The binder covered a patch of the C repressor where β-strands presented hydrophobic side chains, bordered by loops bearing acidic residues. The starting design was a helical minibinder of 69 residues. All structures and binding effects described here are model predictions, and experiments might show otherwise.

Target sequence: MRKYLAGSLPGTDNLVSMARAAKVSIAWLAAGEGQKVLQKEAAYSGEDGVYAYIPLYDARCSSGHGSWNERARILTHLAFTRYSLRKKGLSPENLACLRNDGDSMLGLIDDDDTVMIDLSRDSLEGEGVYVILLDDHLFAKRLQRQFDGAIHIISENKAYPMMTVPRASMNQLQIIGRVVWAGGWLI

Starting binder: QSAEELYEDIVRNSRTMSPAEFAERVAEFFDELERIAGDDFSDAERRRIRRMQRIAFILFIKNERLAAR

Co-folded model of the target and the binder:
């Protein structure tokens, strides 16, 4: 139970906060009952069928005036054969798709391409492409550990300068997950 | 606590909170966003808030999906 200052209506505020903290209160923000909706979407991958269905998340679904409290949404699902995911050592329940925004990875990932991320691979285990949190933006970048323990953050588009995270600042780098697939339309 | 302060707490502590504590922080953040939804914001402020909302949501998804394993 959370402590609060005098003048609050403690029973009502606390009950609402607790109900919202228990998975069901997040439901309106995640297109329904929160954890159950998310597990239901991931549970498409729980059957022994040919396909796993990986959710594509996109918070851009409404940029209209006045309602920035709209939920981030699952736009659709991308189907991958369970065979191909297994061959890559990927577990569907750990996978999420996001839309790439911008041209910093041009040459590998185009603007508006889709990237699939393994959310369980959120530490730098080797050179690769990762989704990282930098300021208040999510970016796909190539990460490379250096001999001195620093990490280089590399855009495939060379118009973007490389950034370096020194060893002493490693806690400022937040890796969301490793990019394991990218795709887009050529038409 | 302001929406910005709640957001920064979510980002800073997303990897160290228990799933229940983190879900509560995210709920508080979205409650604060809902409470100020009627305020008059610039277009730049609205874009910043929507980005924070997206990031908080993705961090919530990640923690819930990984905790359910």
């Amino acid at each position: 139970m959370r402590k609060y200052l005098a003048g609050s209506l403690p029973g009502t505020d606390n009950l609402v906060s607790m109900a919202r903290a228990a998975k069901v209160s997040i439901a309106w923000l995640a297109a329904g009952e929160g954890q159950k909706v998310l597990q239901k979407e991931a549970a498409y991958s729980g059957e022994d069928g040919v396909y796993a269905y990986i959710p594509l998340y996109d918070a851009r679904c409404s940029s209209g005036h006045g309602s920035w409290n709209e939920r981030a949404r699952i736009l659709t699902h991308l189907a991958f054969t369970r065979y191909s995911l297994r061959k890559k050592g990927l577990s569907p329940e750990n996978l999420a798709c996001l839309r790439n925004d911008g041209d910093s990875m041009l040459g590998l990932i185009d603007d508006d391409d889709t990237v699939m991320i393994d959310l369980s691979r959120d530490s730098l285990e080797g050179e690769g492409v990762y989704v990282i949190l930098l300021d208040d933006h999510l970016f796909a970048k190539r990460l490379q550990r250096q001999f001195d323990g620093a990490i280089h953050i590399i855009s495939e588009n060379k118009a973007y300068p490389m950034m370096t995270v020194p060893r002493a600042s490693m806690n400022q780098l937040q890796i969301i997950g490793r990019v394991v697939w990218a795709g887009g339309w050529l038409i | 606590q302001s929406a910005e302060e709640l957001y920064e707490d979510i980002v800073r502590n997303s990897r160290t909170m228990s799933p229940a504590e983190f879900a509560e922080r995210v709920a508080e953040f979205f409650d604060e966003l809902e409470r100020i939804a009627g305020d008059d914001f610039s277009d730049a402020e609205r874009r910043r808030i929507r980005r924070m909302q997206r990031i908080a949501f993705i961090l919530f998804i990640k923690n819930e999906r990984l905790a359910a394993r």

The binder's third helix made most of the contact, meeting the target's Tyr57, Leu133, Leu138 and Ile176 as well as its Asp122 and Asp136. Each swap was made in the working design, the best one so far, and judged against it.

## Design 1: position 51

The first swap was arginine 51 to leucine, in the binder's third helix, where the arginine packed against the target's His137. The variant was predicted to bind worse and was dropped. It could not be placed reliably on the target, so its contacts were unknown. A long, charged side chain may have suited this polar edge, near the target's Asp136, better than a short hydrophobic one.

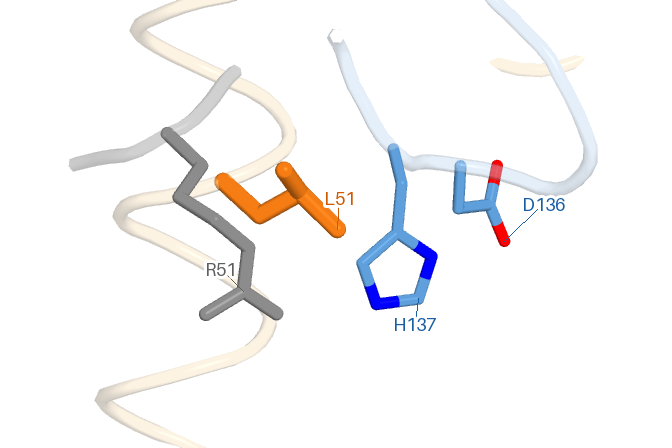
Arginine 51 to leucine, with the old side chain in gray, the new one in orange and the target's Asp136 and His137 in blue. Throughout, dashed lines are the polar contacts of just the one model drawn; the description keeps to bonds found in a majority of the models.

## Design 2: position 24

In the second helix, the swap of glutamate 24 to asparagine replaced a residue with no consistent target contact. Predicted binding was essentially unchanged, and the starting sequence remained the working design. Although the binder shifted, asparagine found no lasting partner either, suggesting that the negative charge had contributed little.

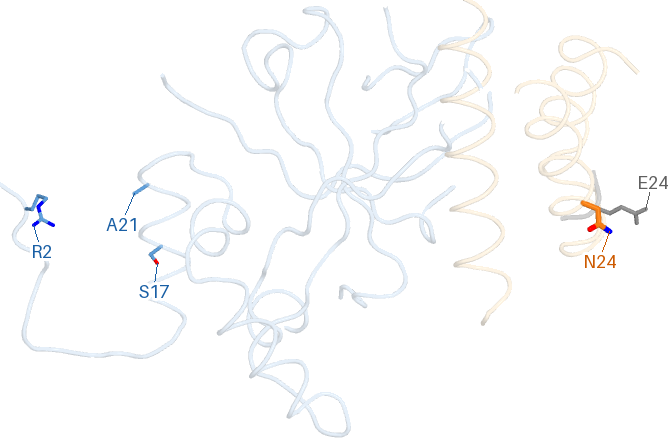
Glutamate 24 to asparagine, shown with the target's Arg2, Ser17 and Ala21.

## Design 3: position 58

Isoleucine 58 to valine shortened a third-helix side chain that rested on the target's Tyr57. This swap was expected to enhance affinity, and it entered the working design.

The binder moved, and Val58 lay against the target's Leu98 and Leu138. The binder's Arg65 gave up its hydrogen bond to Tyr57 but gained one to the target's Pro92 backbone, along with packing on Leu119. Valine keeps isoleucine's β-branch with one carbon fewer, which probably let the helix settle more comfortably onto the hydrophobic strands.

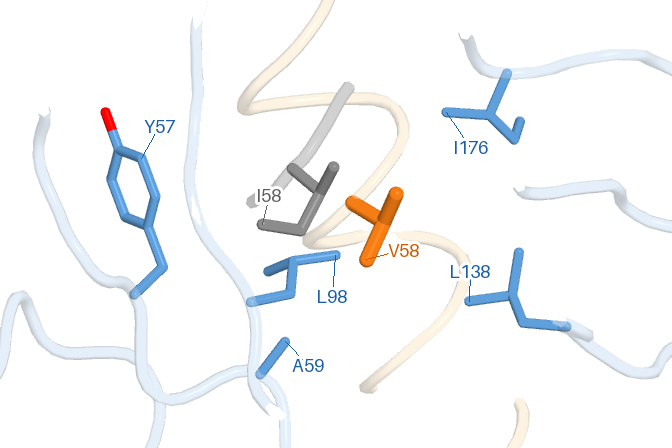
Isoleucine 58 to valine among the target's Tyr57, Ala59, Leu98, Leu138 and Ile176.

## Design 4: position 64

Next came glutamate 64 to asparagine, at a third-helix position lacking steady contact with the target. The complex was predicted to be about as stable as before, and the swap was not kept. Asn64 formed a hydrogen bond to the target's Glu70, but the binder shifted and its Val11 left the target's Leu133. The gain and loss may have cancelled.

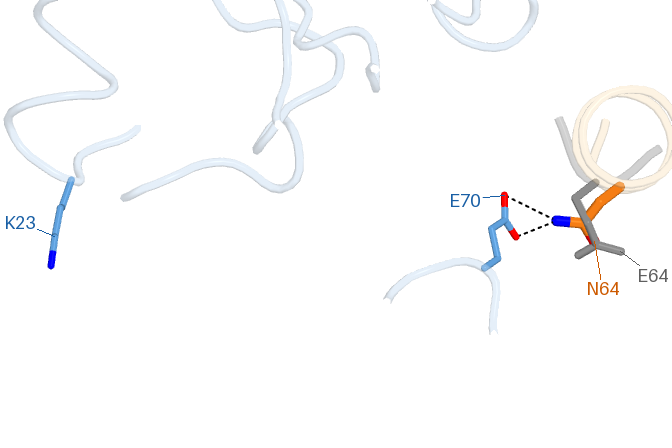
Glutamate 64 to asparagine, with the target's Lys23 and Glu70.

## Design 5: position 55

Isoleucine 55 to leucine altered a third-helix residue that packed against the target's Leu133, Asp136 and His137. The resulting design was predicted to bind far worse and was discarded. No dependable binding arrangement emerged. Because these amino acids have the same size and similar hydrophobicity, the likely cause was shape: leucine branches one carbon farther from the backbone.

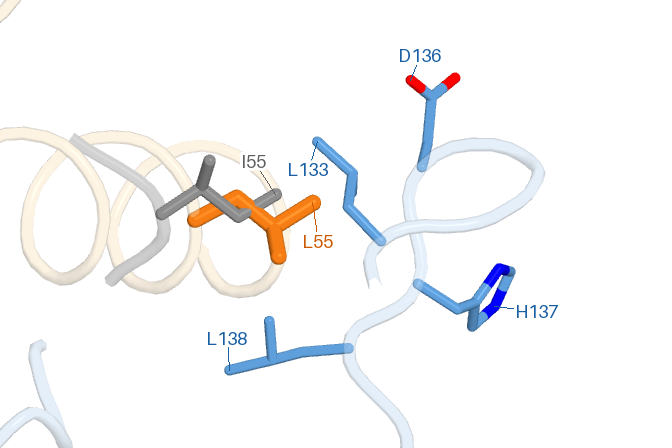
Isoleucine 55 to leucine beside the target's Leu133, Asp136, His137 and Leu138.

## Design 6: position 66

Near the end of the third helix, leucine 66 to tyrosine replaced a side chain touching the target's Leu119 and Ser120. The swap was predicted to destabilize the complex, so leucine stayed.

In a shifted arrangement, Tyr66 packed on the target's Asn94 and Leu119. The binder's Arg15 and Lys62 gained hydrogen bonds to the target backbone, but its Arg69 lost a hydrogen bond to Asn94, Lys62 lost packing on Leu119, and Val11 left Leu133. The bulky ring seemed to fit only by disturbing other contacts.

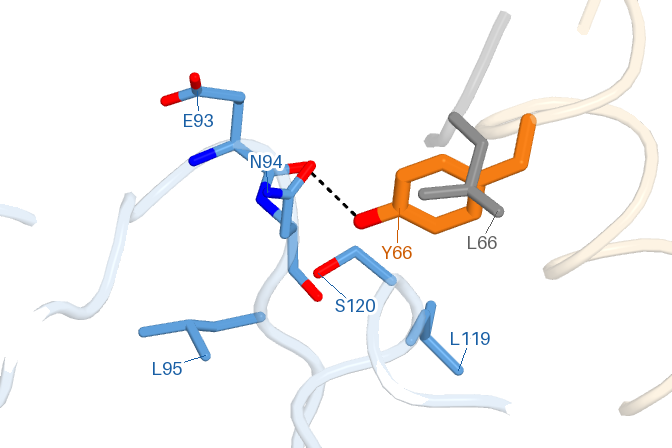
Leucine 66 to tyrosine, with the target's Glu93, Asn94, Leu95, Leu119 and Ser120.

## Design 7: position 55

Isoleucine 55 to tyrosine put an aromatic ring where the binder met the target's Leu133, Asp136 and His137. A large reduction in affinity was expected, and the working design kept isoleucine.

Tyr55 touched the target's Leu133 and Gln174 as the binder moved. The binder's Phe30 and Asp31 reached the target's Arg71, but its first helix lost the hydrogen bonds from Tyr7 to Asp136 and from Ser14 to Gln174, plus Val11's packing on Leu133. Like leucine, tyrosine apparently could not reproduce isoleucine's fit.

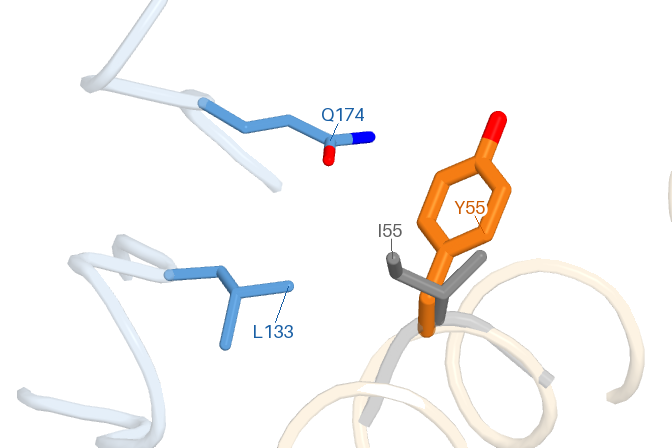
Isoleucine 55 to tyrosine near the target's Leu133 and Gln174, with the old binder laid onto the new pose.

## Design 8: position 7

In the first helix, tyrosine 7 to threonine changed a residue that both packed against and hydrogen-bonded to the target's Asp136. This design was predicted to bind much worse and was set aside. Its placement on the target was too uncertain to reveal contacts. Threonine also has a hydroxyl group, but was probably too short to deliver it to the aspartate.

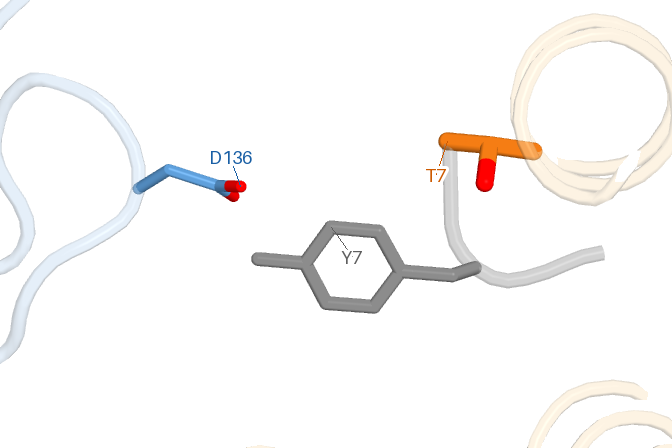
Tyrosine 7 to threonine near the target's Asp136, with the variant laid onto the earlier design's pose.

## Design 9: position 23

Alanine 23 to arginine lengthened a second-helix residue that had no regular contact with the target. The variant was predicted to bind better and became the working design, retaining Val58. Arg23 made no regular contact either, so the interface did not explain the gain. An effect on the binder's own helix or overall charge was possible.

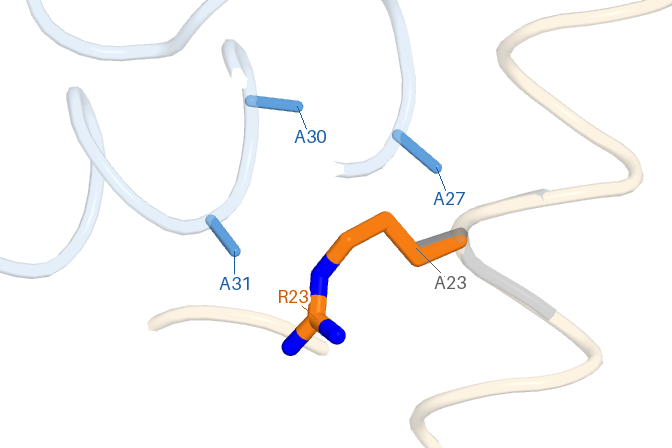
Alanine 23 to arginine, with the target's Ala27, Ala30 and Ala31 and the old binder laid onto the new pose.

## Design 10: position 54

Arginine 54 to glutamate reversed a charge in the third helix. The arginine packed on the target's Ala59 and Leu138, hydrogen-bonded to its Arg99 backbone and formed a salt bridge with its Asp101. The swap was predicted to stabilize the complex, and it joined Val58 and Arg23 in the working design.

Glu54 preserved the packing but neither polar interaction, so the contacts alone did not account for the improvement. A negative charge may have been more compatible with the target's nearby Arg60 and Arg99.

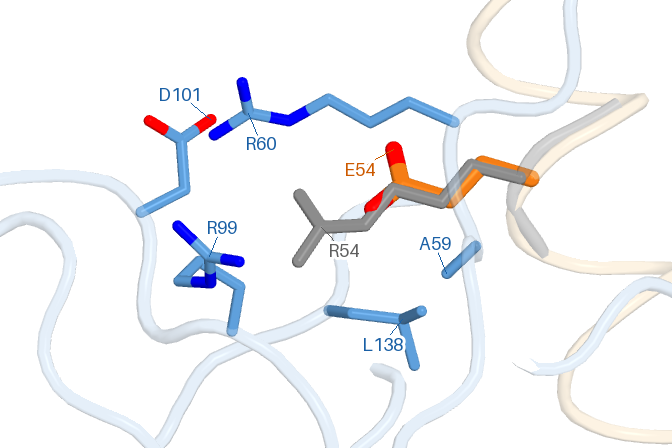
Arginine 54 to glutamate, with the target's Ala59, Arg60, Arg99, Asp101 and Leu138.

## Design 11: position 27

Alanine 27 to glycine removed a second-helix methyl group that lay against the target's Trp68. Expected affinity hardly changed, and alanine was retained. Gly27 only grazed the tryptophan, implying that this small contact mattered little.

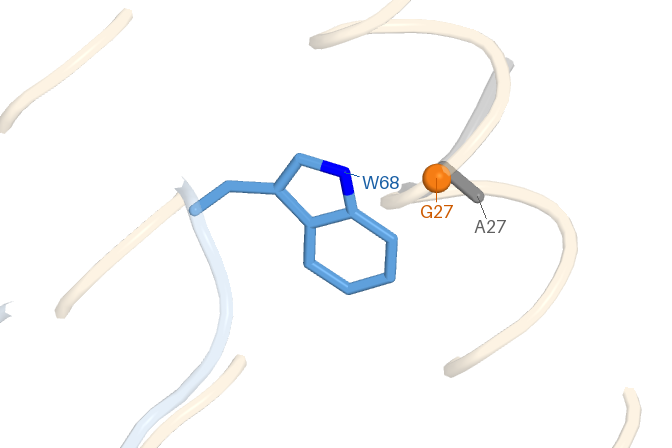
Alanine 27 to glycine beside the target's Trp68.

## Design 12: position 55

The swap of isoleucine 55 to histidine replaced a side chain that now packed on the target's Leu133, Asp136 and Leu138. It was predicted to destabilize the complex greatly and was not adopted.

His55 touched those same residues and His137. Elsewhere, the binder's Arg51 traded packing on His137 for a salt bridge with Asp136, its Arg15 and Val58 gained contacts, and its Tyr7 lost packing on Asp136. These changes did not clearly explain so large a penalty, though partly burying a polar ring could be costly. Together with leucine and tyrosine, histidine pointed to a site favoring isoleucine's particular hydrophobic shape.

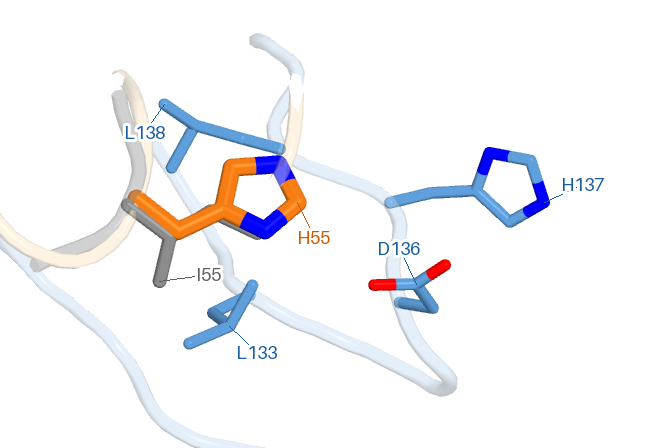
Isoleucine 55 to histidine among the target's Leu133, Asp136, His137 and Leu138.

## Design 13: position 39

Aspartate 39 to glutamine neutralized a binder loop residue that lay away from the target. The design was predicted to bind about equally well and was not carried forward. Gln39 also stayed clear of the interface, which probably explained the indifference.

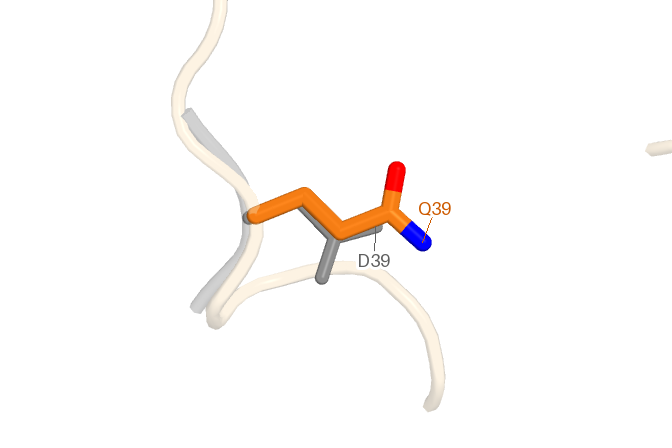
Aspartate 39 to glutamine, with no target residue close enough to draw.

## Design 14: position 33

Leucine 33 to valine shortened a second-helix residue with no sustained target contact. No appreciable change in affinity was expected, and leucine remained. The binder shifted, but Val33 did not engage the target, and the smaller side chain appeared to be tolerated.

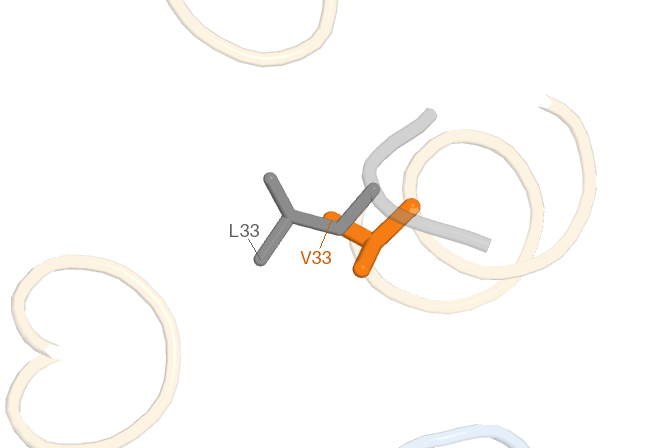
Leucine 33 to valine, with no target residue near enough to be shown.

## Design 15: position 7

Tyrosine 7 to asparagine replaced the first-helix ring that packed on and hydrogen-bonded to the target's Asp136. The variant was predicted to bind worse, leaving the working design as it was.

Asn7 made no stable target contact, and the binder's Lys62 lost its hydrogen bond to the target's Ile175 backbone and its packing on Ile176. As with threonine, a short polar side chain seemed unable to supply tyrosine's reach and packing surface.

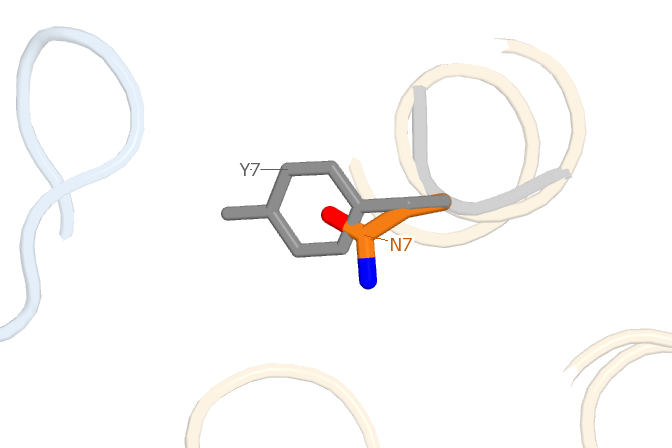
Tyrosine 7 to asparagine, with the old binder laid onto the new pose and no target residue close enough to draw.

## The resulting binder

The best design overall was design 10, combining isoleucine 58 to valine, alanine 23 to arginine and arginine 54 to glutamate. It was predicted to bind far better than the starting design, with a confidently modelled interface.

Final binder: QSAEELYEDIVRNSRTMSPAEFRERVAEFFDELERIAGDDFSDAERRRIRRMQEIAFVLFIKNERLAAR

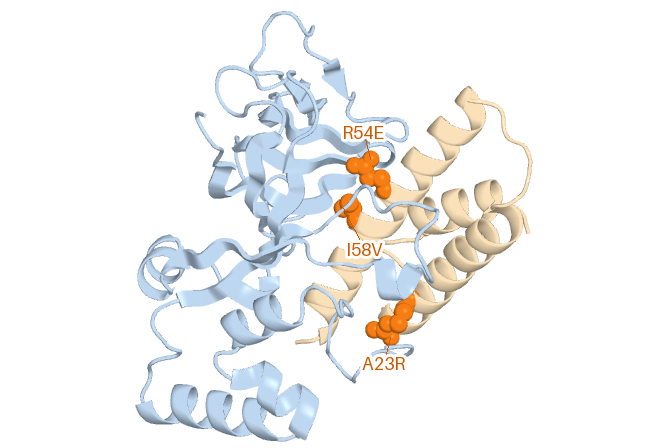
The final complex, with the target in pale blue, the binder in pale orange and side chains that differ from the start as orange spheres.

The predictions favored compact, β-branched hydrophobic residues at the center of the binder's third helix: Ile55 against the target's Leu133 and Leu138, and Val58 against its Leu98 and Leu138. Around them, they favored a long aromatic hydrogen-bond donor, Tyr7, reaching the target's Asp136, a long basic Arg51 on its His137, an acidic Glu54 beside its Ala59, and an aliphatic Leu66 on its Leu119 and Ser120. Arg23 was preferred without an evident contact.

Other binder residues contributed in the model but were never varied. Lys62 paired with the target's Asp122, Lys62 and Arg65 hydrogen-bonded to its backbone, Arg48 paired with its Asp136, and Phe57 and Ile61 packed on its Tyr57.

The single swaps tried at binder positions 24, 27, 33, 39 and 64 made little predicted difference. The predictions argued against leucine at 51, tyrosine at 66 and short polar residues at 7, and most consistently against replacing Ile55, whether with a ring or with its isomer leucine.